# Fitting an antibody to Giardia ubiquitin-fold modifier 1

How does an antibody grip a surface where greasy rings alternate with polar backbone? This site on Giardia ubiquitin-fold modifier 1 centres on a loop rich in phenylalanine and tyrosine, and any polar group buried along with those rings must give up its water.

Target: MISQTIPVSDELKEAYLAQKRMIQVKIYKGFDPFYTYHVFNIPEASSTEKVIRLAARAFEIPQLEAVLINSTGDAIVPCQTILDTCRRFGTTLTVAHLKPIIPVVENYEVQAA

Starting antibody variable domains: VH: QVQLQESGPGLVKPSETLSLTCTVSGFSLINSGVHWVRQAPGKGLEWLGVIFYNGNTYYNTPFTSRLTISVDTSKNQFSLKLSSVTAADTAVYYCARQVPADIDHWGQGTLVTVSS VL: EIVLTQSPDFQSVTPKEKVTITCRASQSVSDRLHWYQQKPDQSPKLLIKHASELASGIPSRFSGSGSGTDFTLTINSLEAEDAATYYCQQSSSLPLTFGQGTKLEIK

This is the structural model for those sequences.
Amino acid sequence: MISQTIPVSDELKEAYLAQKRMIQVKIYKGFDPFYTYHVFNIPEASSTEKVIRLAARAFEIPQLEAVLINSTGDAIVPCQTILDTCRRFGTTLTVAHLKPIIPVVENYEVQAA
Amino acid sequence: QVQLQESGPGLVKPSETLSLTCTVSGFSLINSGVHWVRQAPGKGLEWLGVIFYNGNTYYNTPFTSRLTISVDTSKNQFSLKLSSVTAADTAVYYCARQVPADIDHWGQGTLVTVSS
Amino acid sequence: EIVLTQSPDFQSVTPKEKVTITCRASQSVSDRLHWYQQKPDQSPKLLIKHASELASGIPSRFSGSGSGTDFTLTINSLEAEDAATYYCQQSSSLPLTFGQGTKLEIK
């Protein structure tokens, strides 16, 4: 009788350790004259989609309509993990709602989109 | 290379409409905005408003009745119209580009004189 | 409207000295306070954003501090090229407003 244990691959070990390591990401709200931002401390293995949803919630942007852009305003295609996204585009990112918020009465009243 | 250039008439008569254009080149304007700021001779800076490429627009309160800021995305041009001008509107007018993290570029400014 | 009051209005300083400029807001702006430099006959240039973050390309001799209503711009070891007018600006609420400016001259 032969008992076998399945070895944990180096990729699986690194993924587990990356889940424990945190990355700090500064995320600006797009189209915002106030330079609104949040700093997120999240596991570096988190999906970029999860980070976009967290930022969208913080900025009161509809989560399914939120998109990621870089710090100079260009649309970007995010990587699967937030670590890889930050390696490619830096740790300062922007989440935007591309549909404008159009005030119906003076600038002091903002109608939610 | 990002550049902003204000253009328009240097002299406007009282009660008429001041019209300015800010042309931005050398970079994608998607997800950016343009602020309009003015400075009367020897005075400080006064924020007029901002428009973002997606159409989001915000005005300084005293100007809401006579100021219109717009964008023509096909020409990368931002426009300002200020109606019913008086001598108090004499100033250097700046456009300045906002990207999400900061205002990274200012135009050189254009002097508009309101004189009869 | 949030009024920003800078102090001093004018200062003449010797190169290599430390310079401090203050900005007081009429109500809390949290960290939504930014600093601009404007040299004679030039456009404003962003120095400090969000009270203390140095803007890209700005020398490390510039720094900012403060939160709420009281803010400070500091220039360590002033250089001749720093002769300019300095403005604080808040982005906490509309309308966005600037301080009245502080003019620095180099002796």

Numbering runs sequentially along each chain. At the start, the heavy chain covers target Phe31, Asp32 and Pro33 and reaches Tyr28 and Gly73. The light chain meets target Phe34, Tyr37 and Lys26, and both chains touch target Tyr35.

Each candidate is built on the best design so far, the incumbent, and compared with it. However plausible, all structures and binding effects here are computed, not measured.

## 1. Heavy-chain N54L

Q: Heavy-chain Asn54 rests against target Phe31. Does leucine suit that ring better?

A: The candidate scores below the incumbent. It cannot be placed reliably on the target, so no contacts are available to explain why.

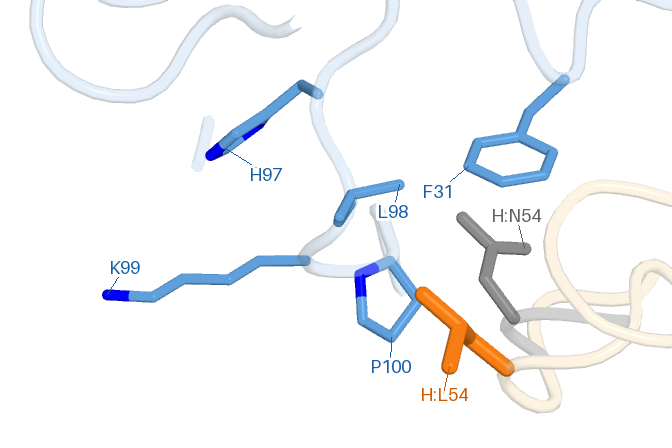
Heavy-chain N54L is overlaid on the earlier pose near target Phe31 and His97, with the old side chain gray, the new orange and the target blue. Each close-up shows one of several predicted models, with close polar atoms joined by dashes; the text counts only contacts that most of the models share.

## 2. Heavy-chain L29G and V99L

Q: Heavy-chain Leu29 has no stable target contact, while heavy-chain Val99 meets target Thr72. What if the first shrinks and the second grows?

A: The pair is predicted to bind better and is carried forward. The new leucine keeps the Thr72 contact, and the glycine grazes target Thr72 through Asp74. Heavy-chain Ile30 gains a backbone hydrogen bond to target Gly73, though light-chain His50 loses its bond to target Tyr35. Glycine may let the loop resettle, but neither change can be credited alone.

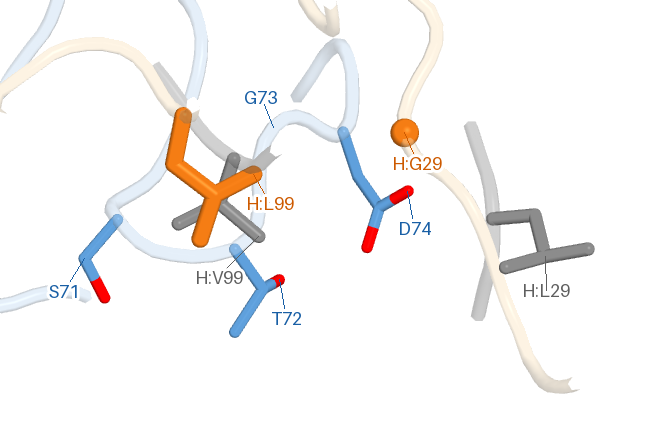
Heavy-chain L29G and V99L appear with target Ser71 through Asp74.

## 3. Heavy-chain N56T

Q: Heavy-chain Asn56 brushes target Phe31 and Lys99. What does a branched threonine do here?

A: It scores level with the incumbent and is not kept. Threonine skims target Phe31 and Ile101, apparently trading one marginal contact for another.

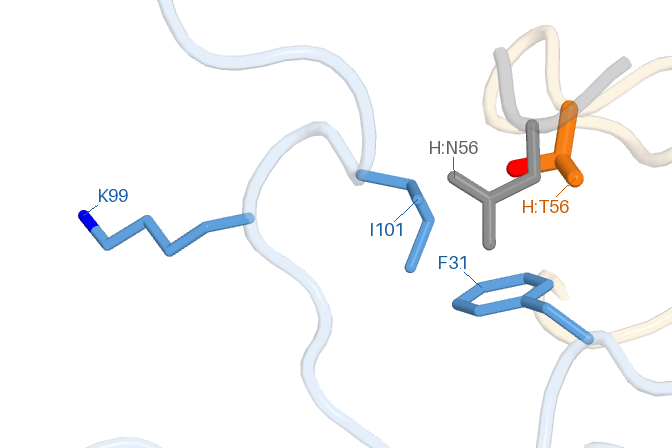
Heavy-chain N56T is shown with target Phe31, Lys99 and Ile101.

## 4. Light-chain D31F

Q: Light-chain Asp31 lies against target Tyr37 and hydrogen-bonds to it. Is a ring a better partner?

A: Predicted binding is about the same, so aspartate stays. Phenylalanine hardly reaches the tyrosine, but new contacts elsewhere may offset the lost bond.

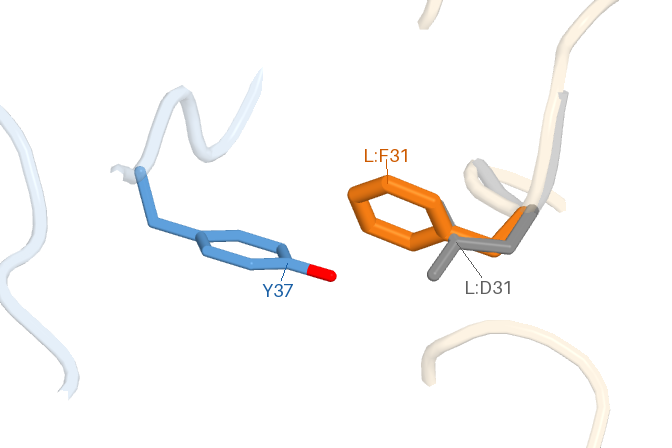
Light-chain D31F appears beside target Tyr37, with the old binder overlaid on the new pose.

## 5. Heavy-chain N54I and light-chain D31E

Q: Heavy-chain Asn54 touches target Phe31, and light-chain Asp31 bonds to target Tyr37. How do isoleucine and a longer acid fare in their places?

A: Together they underperform in silico. The pose shifts, with isoleucine still on the target's Phe31 and glutamate finding no lasting partner. Either change could be responsible.

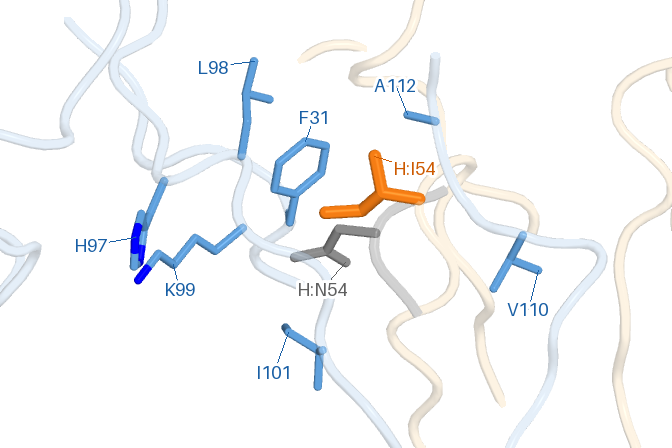
Heavy-chain N54I is drawn with target residues including Phe31, His97, Leu98 and Lys99.

## 6. Heavy-chain D102G

Q: Heavy-chain Asp102 only grazes target Tyr35. What happens when its side chain goes?

A: The candidate is predicted to bind more tightly and becomes the incumbent. Glycine makes equally little contact, but heavy-chain Asn56 and light-chain His50 gain hydrogen bonds to the target backbone at Phe31 and Tyr35, respectively. Removing a charge or freeing the loop may help these other residues seat.

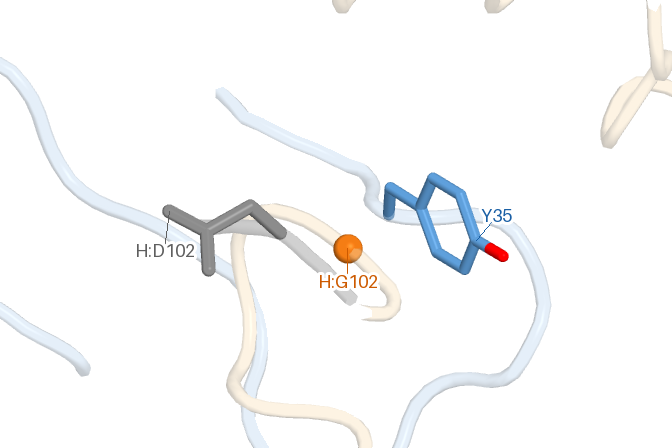
Heavy-chain D102G is shown beside target Tyr35.

## 7. Heavy-chain N54G

Q: Heavy-chain Asn54 now contacts target Phe31, Leu98 and Pro100, and hydrogen-bonds to the target backbone at His97 and Lys99. What does glycine do here?

A: It is predicted to bind worse. Only faint contact with target Phe31 and Pro100 remains, and both bonds vanish. A need for the polar amide would also fit the leucine and isoleucine candidates.

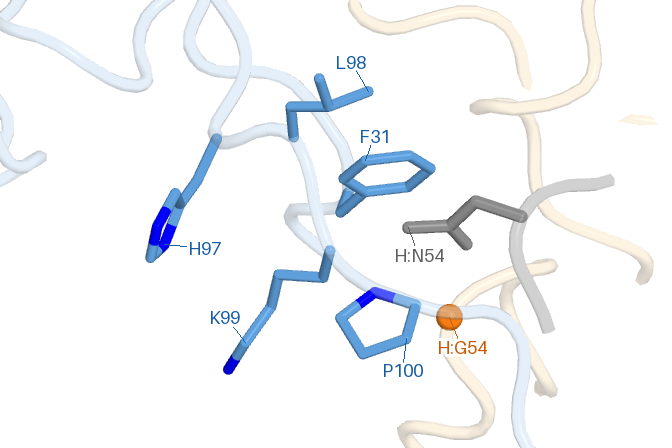
Heavy-chain N54G appears with target Phe31 and His97 through Pro100.

## 8. Light-chain S93I

Q: Light-chain Ser93 sits at the fringe of target Phe34. Does a larger, greasier side chain matter?

A: The candidate roughly ties with the incumbent, which stays. Isoleucine merely brushes target Phe34 and Gln111, probably burying too little surface to count.

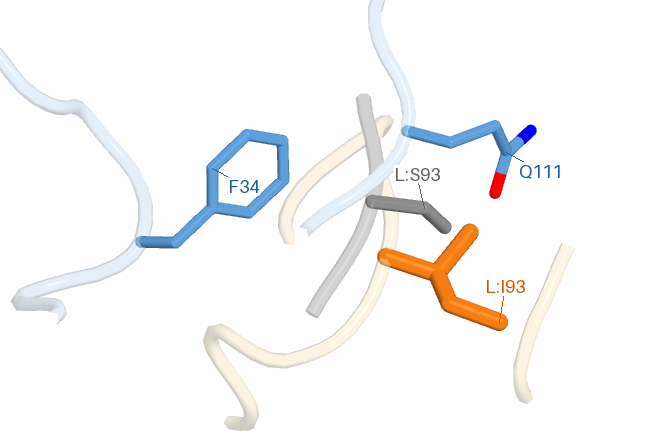
Light-chain S93I is drawn with target Phe34 and Gln111.

## 9. Heavy-chain I103Y

Q: Heavy-chain Ile103 lightly touches target Tyr35. Can tyrosine make more of that position?

A: It scores below the incumbent. The new ring finds no consistent target contact, and heavy-chain Pro100 leaves target Thr94. The added bulk may disturb the loop.

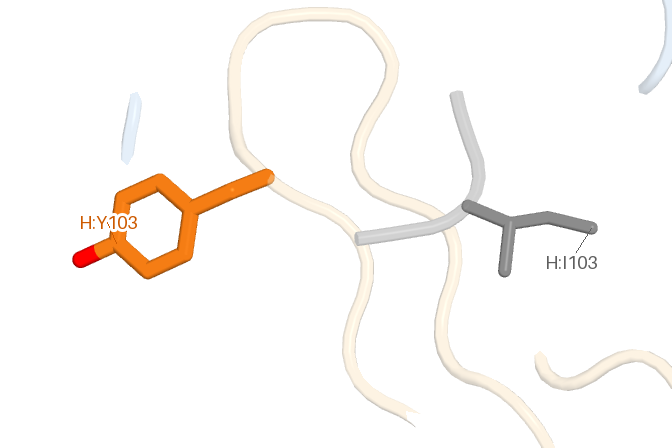
Heavy-chain I103Y is shown with the old binder overlaid on the new pose and no target residue near enough to draw.

## 10. Heavy-chain F52H

Q: Heavy-chain Phe52 lies across target Phe31, Asp32 and Pro33. How does a smaller, more polar ring compare?

A: It is predicted to bind far more weakly. Histidine touches the same residues, but hydrogen bonds elsewhere to target Gly73 and Tyr35 are lost. This patch likely wants a nonpolar face, and histidine costs more to strip of water.

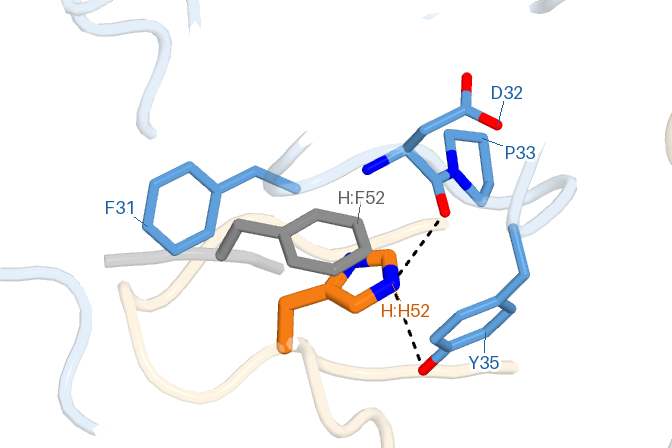
Heavy-chain F52H appears with target Phe31, Asp32, Pro33 and Tyr35.

## 11. Light-chain Q89L and S91I

Q: Light-chain Gln89 grazes target Tyr35. Light-chain Ser91 nestles against target Phe34 and Tyr35, hydrogen-bonding to the former's backbone. Do two hydrophobic replacements suit these rings?

A: The pair scores far below the incumbent. Leucine makes no lasting contact, and isoleucine keeps only target Tyr35, losing the backbone bond. Light-chain His34 and His50 also lose interactions with that tyrosine, although the heavy-chain backbone gains bonds to it. Crowding of a polar pocket is plausible, but the two effects cannot be separated.

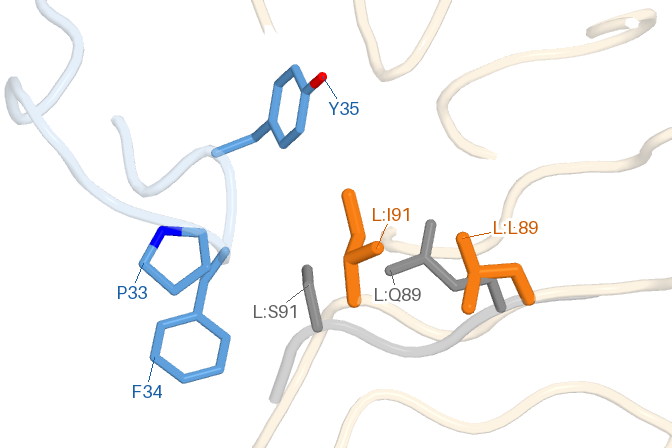
Light-chain Q89L and S91I are drawn with target Pro33, Phe34 and Tyr35.

## 12. Heavy-chain A101I

Q: Heavy-chain Ala101 rests on target Tyr28. What comes of offering that ring more hydrocarbon?

A: The candidate underperforms in silico. Isoleucine meets the same ring without adding a partner, while heavy-chain Asn56 loses its bond to target Phe31. The space may favor something small.

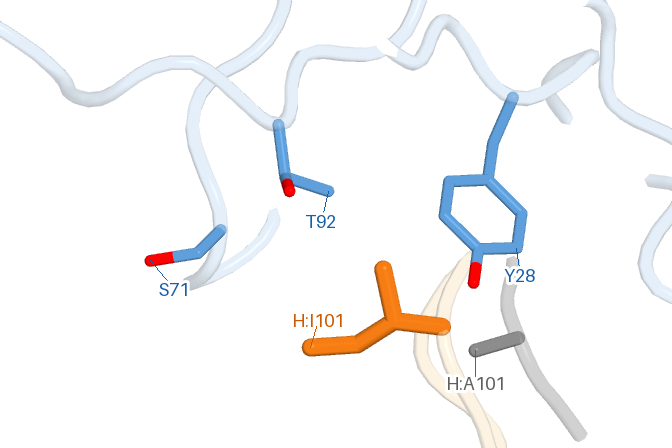
Heavy-chain A101I appears with target Tyr28, Ser71 and Thr92.

## 13. Heavy-chain A101P and G102T

Q: Heavy-chain Ala101 contacts target Tyr28, and heavy-chain Gly102 skims target Tyr35. What if both become more conformationally restricted?

A: This candidate is predicted to bind worse. Proline keeps the Tyr28 contact, but neighboring heavy-chain Pro100 loses it, and threonine has no steady partner. The loop may need its freedom, though either change could account for the result.

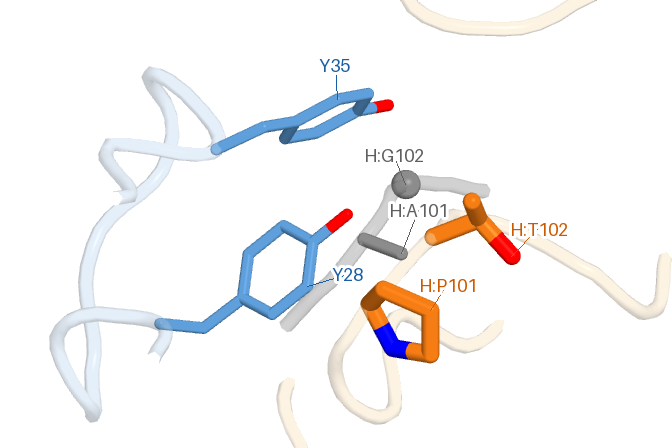
Heavy-chain A101P and G102T are shown with target Tyr28 and Tyr35.

## 14. Light-chain R32Y

Q: Light-chain Arg32 makes glancing contact with target Phe34 and Thr36. How does tyrosine do in its place?

A: It outperforms the incumbent in silico and is carried forward. Tyrosine lies along target Tyr35, Thr36 and Tyr37 and hydrogen-bonds to the last one's backbone, while light-chain His50 gives up packing against target Tyr35. A ring with a polar tip seems to match this mixed surface.

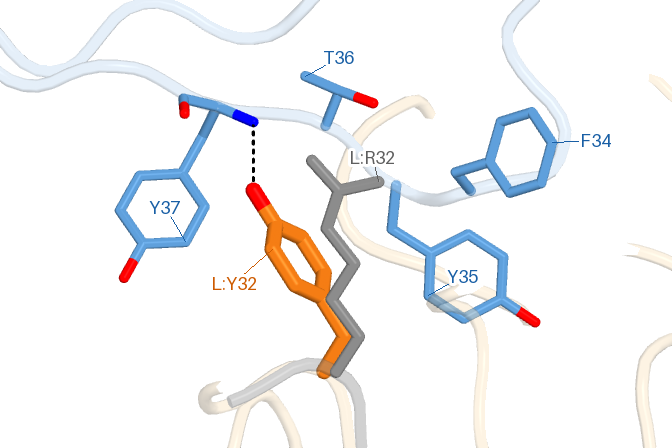
Light-chain R32Y appears with target Phe34 through Tyr37.

## 15. Heavy-chain G55A

Q: Heavy-chain Gly55 just reaches target Pro100. Does an added methyl group register?

A: Predicted binding hardly moves, and glycine stays. Alanine grazes target Pro103 instead, which suggests a peripheral position.

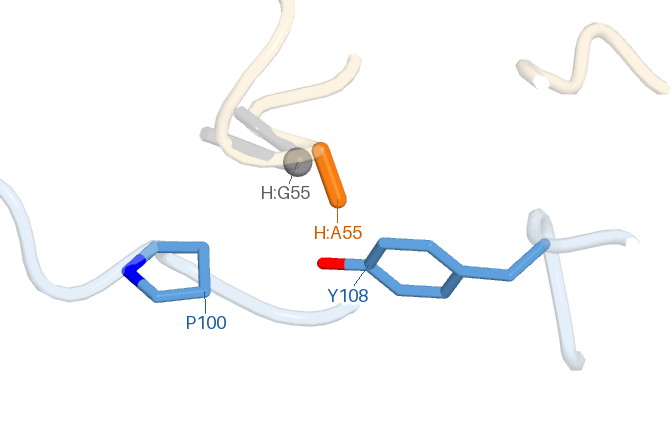
Heavy-chain G55A is drawn with target Pro100 and Tyr108, the old binder overlaid on the new pose.

## 16. Light-chain L96N

Q: Light-chain Leu96 brushes target Pro33 and Tyr35. What about a polar residue of similar size?

A: Asparagine is predicted to bind more weakly. Its faint contacts are the same and explain little, though heavy-chain Asn56 loses its bond to target Phe31. Leucine may help by supporting the antibody's own packing.

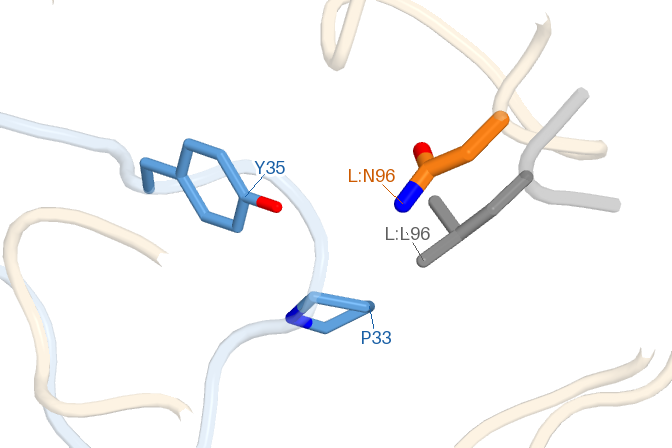
Light-chain L96N is shown with target Pro33 and Tyr35.

## 17. Light-chain A51V

Q: Light-chain Ala51 has no regular contact with the target. Does valine alter anything?

A: The two designs score about alike, and the incumbent stays. Valine also fails to engage the target, which probably explains the tie.

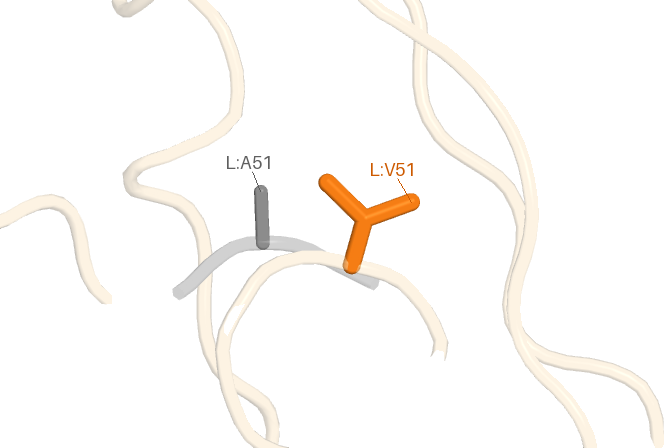
Light-chain A51V appears with no target residue close enough to draw.

## 18. Light-chain Y32L and L94N

Q: Light-chain Tyr32 spans target Tyr35 through Tyr37 and bonds to the backbone there, while light-chain Leu94 covers target Pro33 and Phe34. How do leucine and asparagine compare?

A: They are predicted to bind far worse. Leucine retains only target Tyr35 and loses the backbone bond, while asparagine retains only target Phe34. Light-chain His50 and Gln89 also lose hydrogen bonds to target Tyr35. Thinner coverage of the loop is the likely cause, with each change's share unknown.

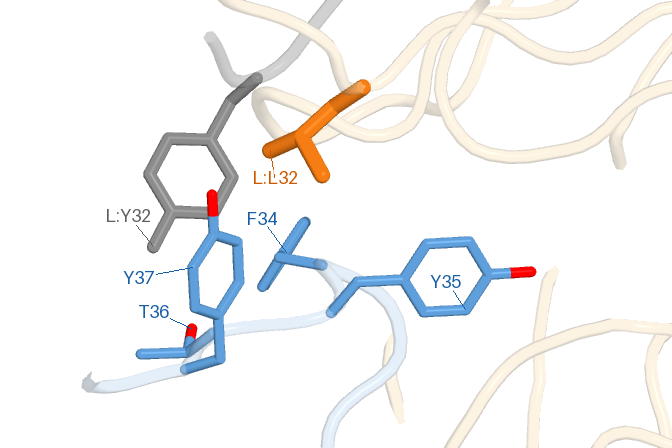
Light-chain Y32L is drawn with target Phe34 through Tyr37.

## What this target wants

The best design carries heavy-chain L29G, V99L and D102G with light-chain R32Y. It scores far above the start, and its interface is modelled with moderate confidence.

Final sequence: VH: QVQLQESGPGLVKPSETLSLTCTVSGFSGINSGVHWVRQAPGKGLEWLGVIFYNGNTYYNTPFTSRLTISVDTSKNQFSLKLSSVTAADTAVYYCARQLPAGIDHWGQGTLVTVSS VL: EIVLTQSPDFQSVTPKEKVTITCRASQSVSDYLHWYQQKPDQSPKLLIKHASELASGIPSRFSGSGSGTDFTLTINSLEAEDAATYYCQQSSSLPLTFGQGTKLEIK

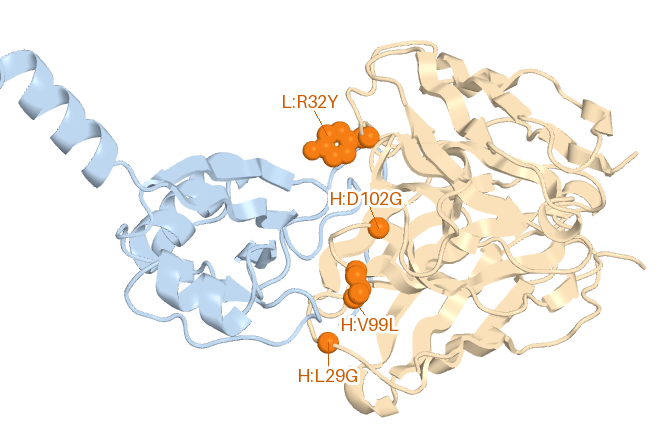
The whole final complex shows the target in pale blue, the binder in pale orange and the side chains that differ from the start as orange spheres.

The predictions favor aromatic residues at both ends of the target's stretch from Phe31 to Tyr37: nonpolar heavy-chain Phe52 at one, and light-chain Tyr32, which also hydrogen-bonds, at the other. They favor compact polar residues facing target backbone, most clearly heavy-chain Asn54 and probably light-chain Ser91. Leucine is preferred at light-chain 96, and perhaps 94, near target Pro33.

In the heavy chain, small residues do best at 101 and 102, beside target Tyr28 and Tyr35, while heavy-chain Gly29 and Leu99 are supported only as a pair.

The predictions disfavor extra bulk at heavy-chain 101 or 103, polar replacements at heavy-chain 52 or light-chain 96, and trading the amide at heavy-chain 54 for hydrocarbon simply because a target ring is near. Adding hydrocarbon at the rim, at heavy-chain 55 or light-chain 51 and 93, brings no predicted gain.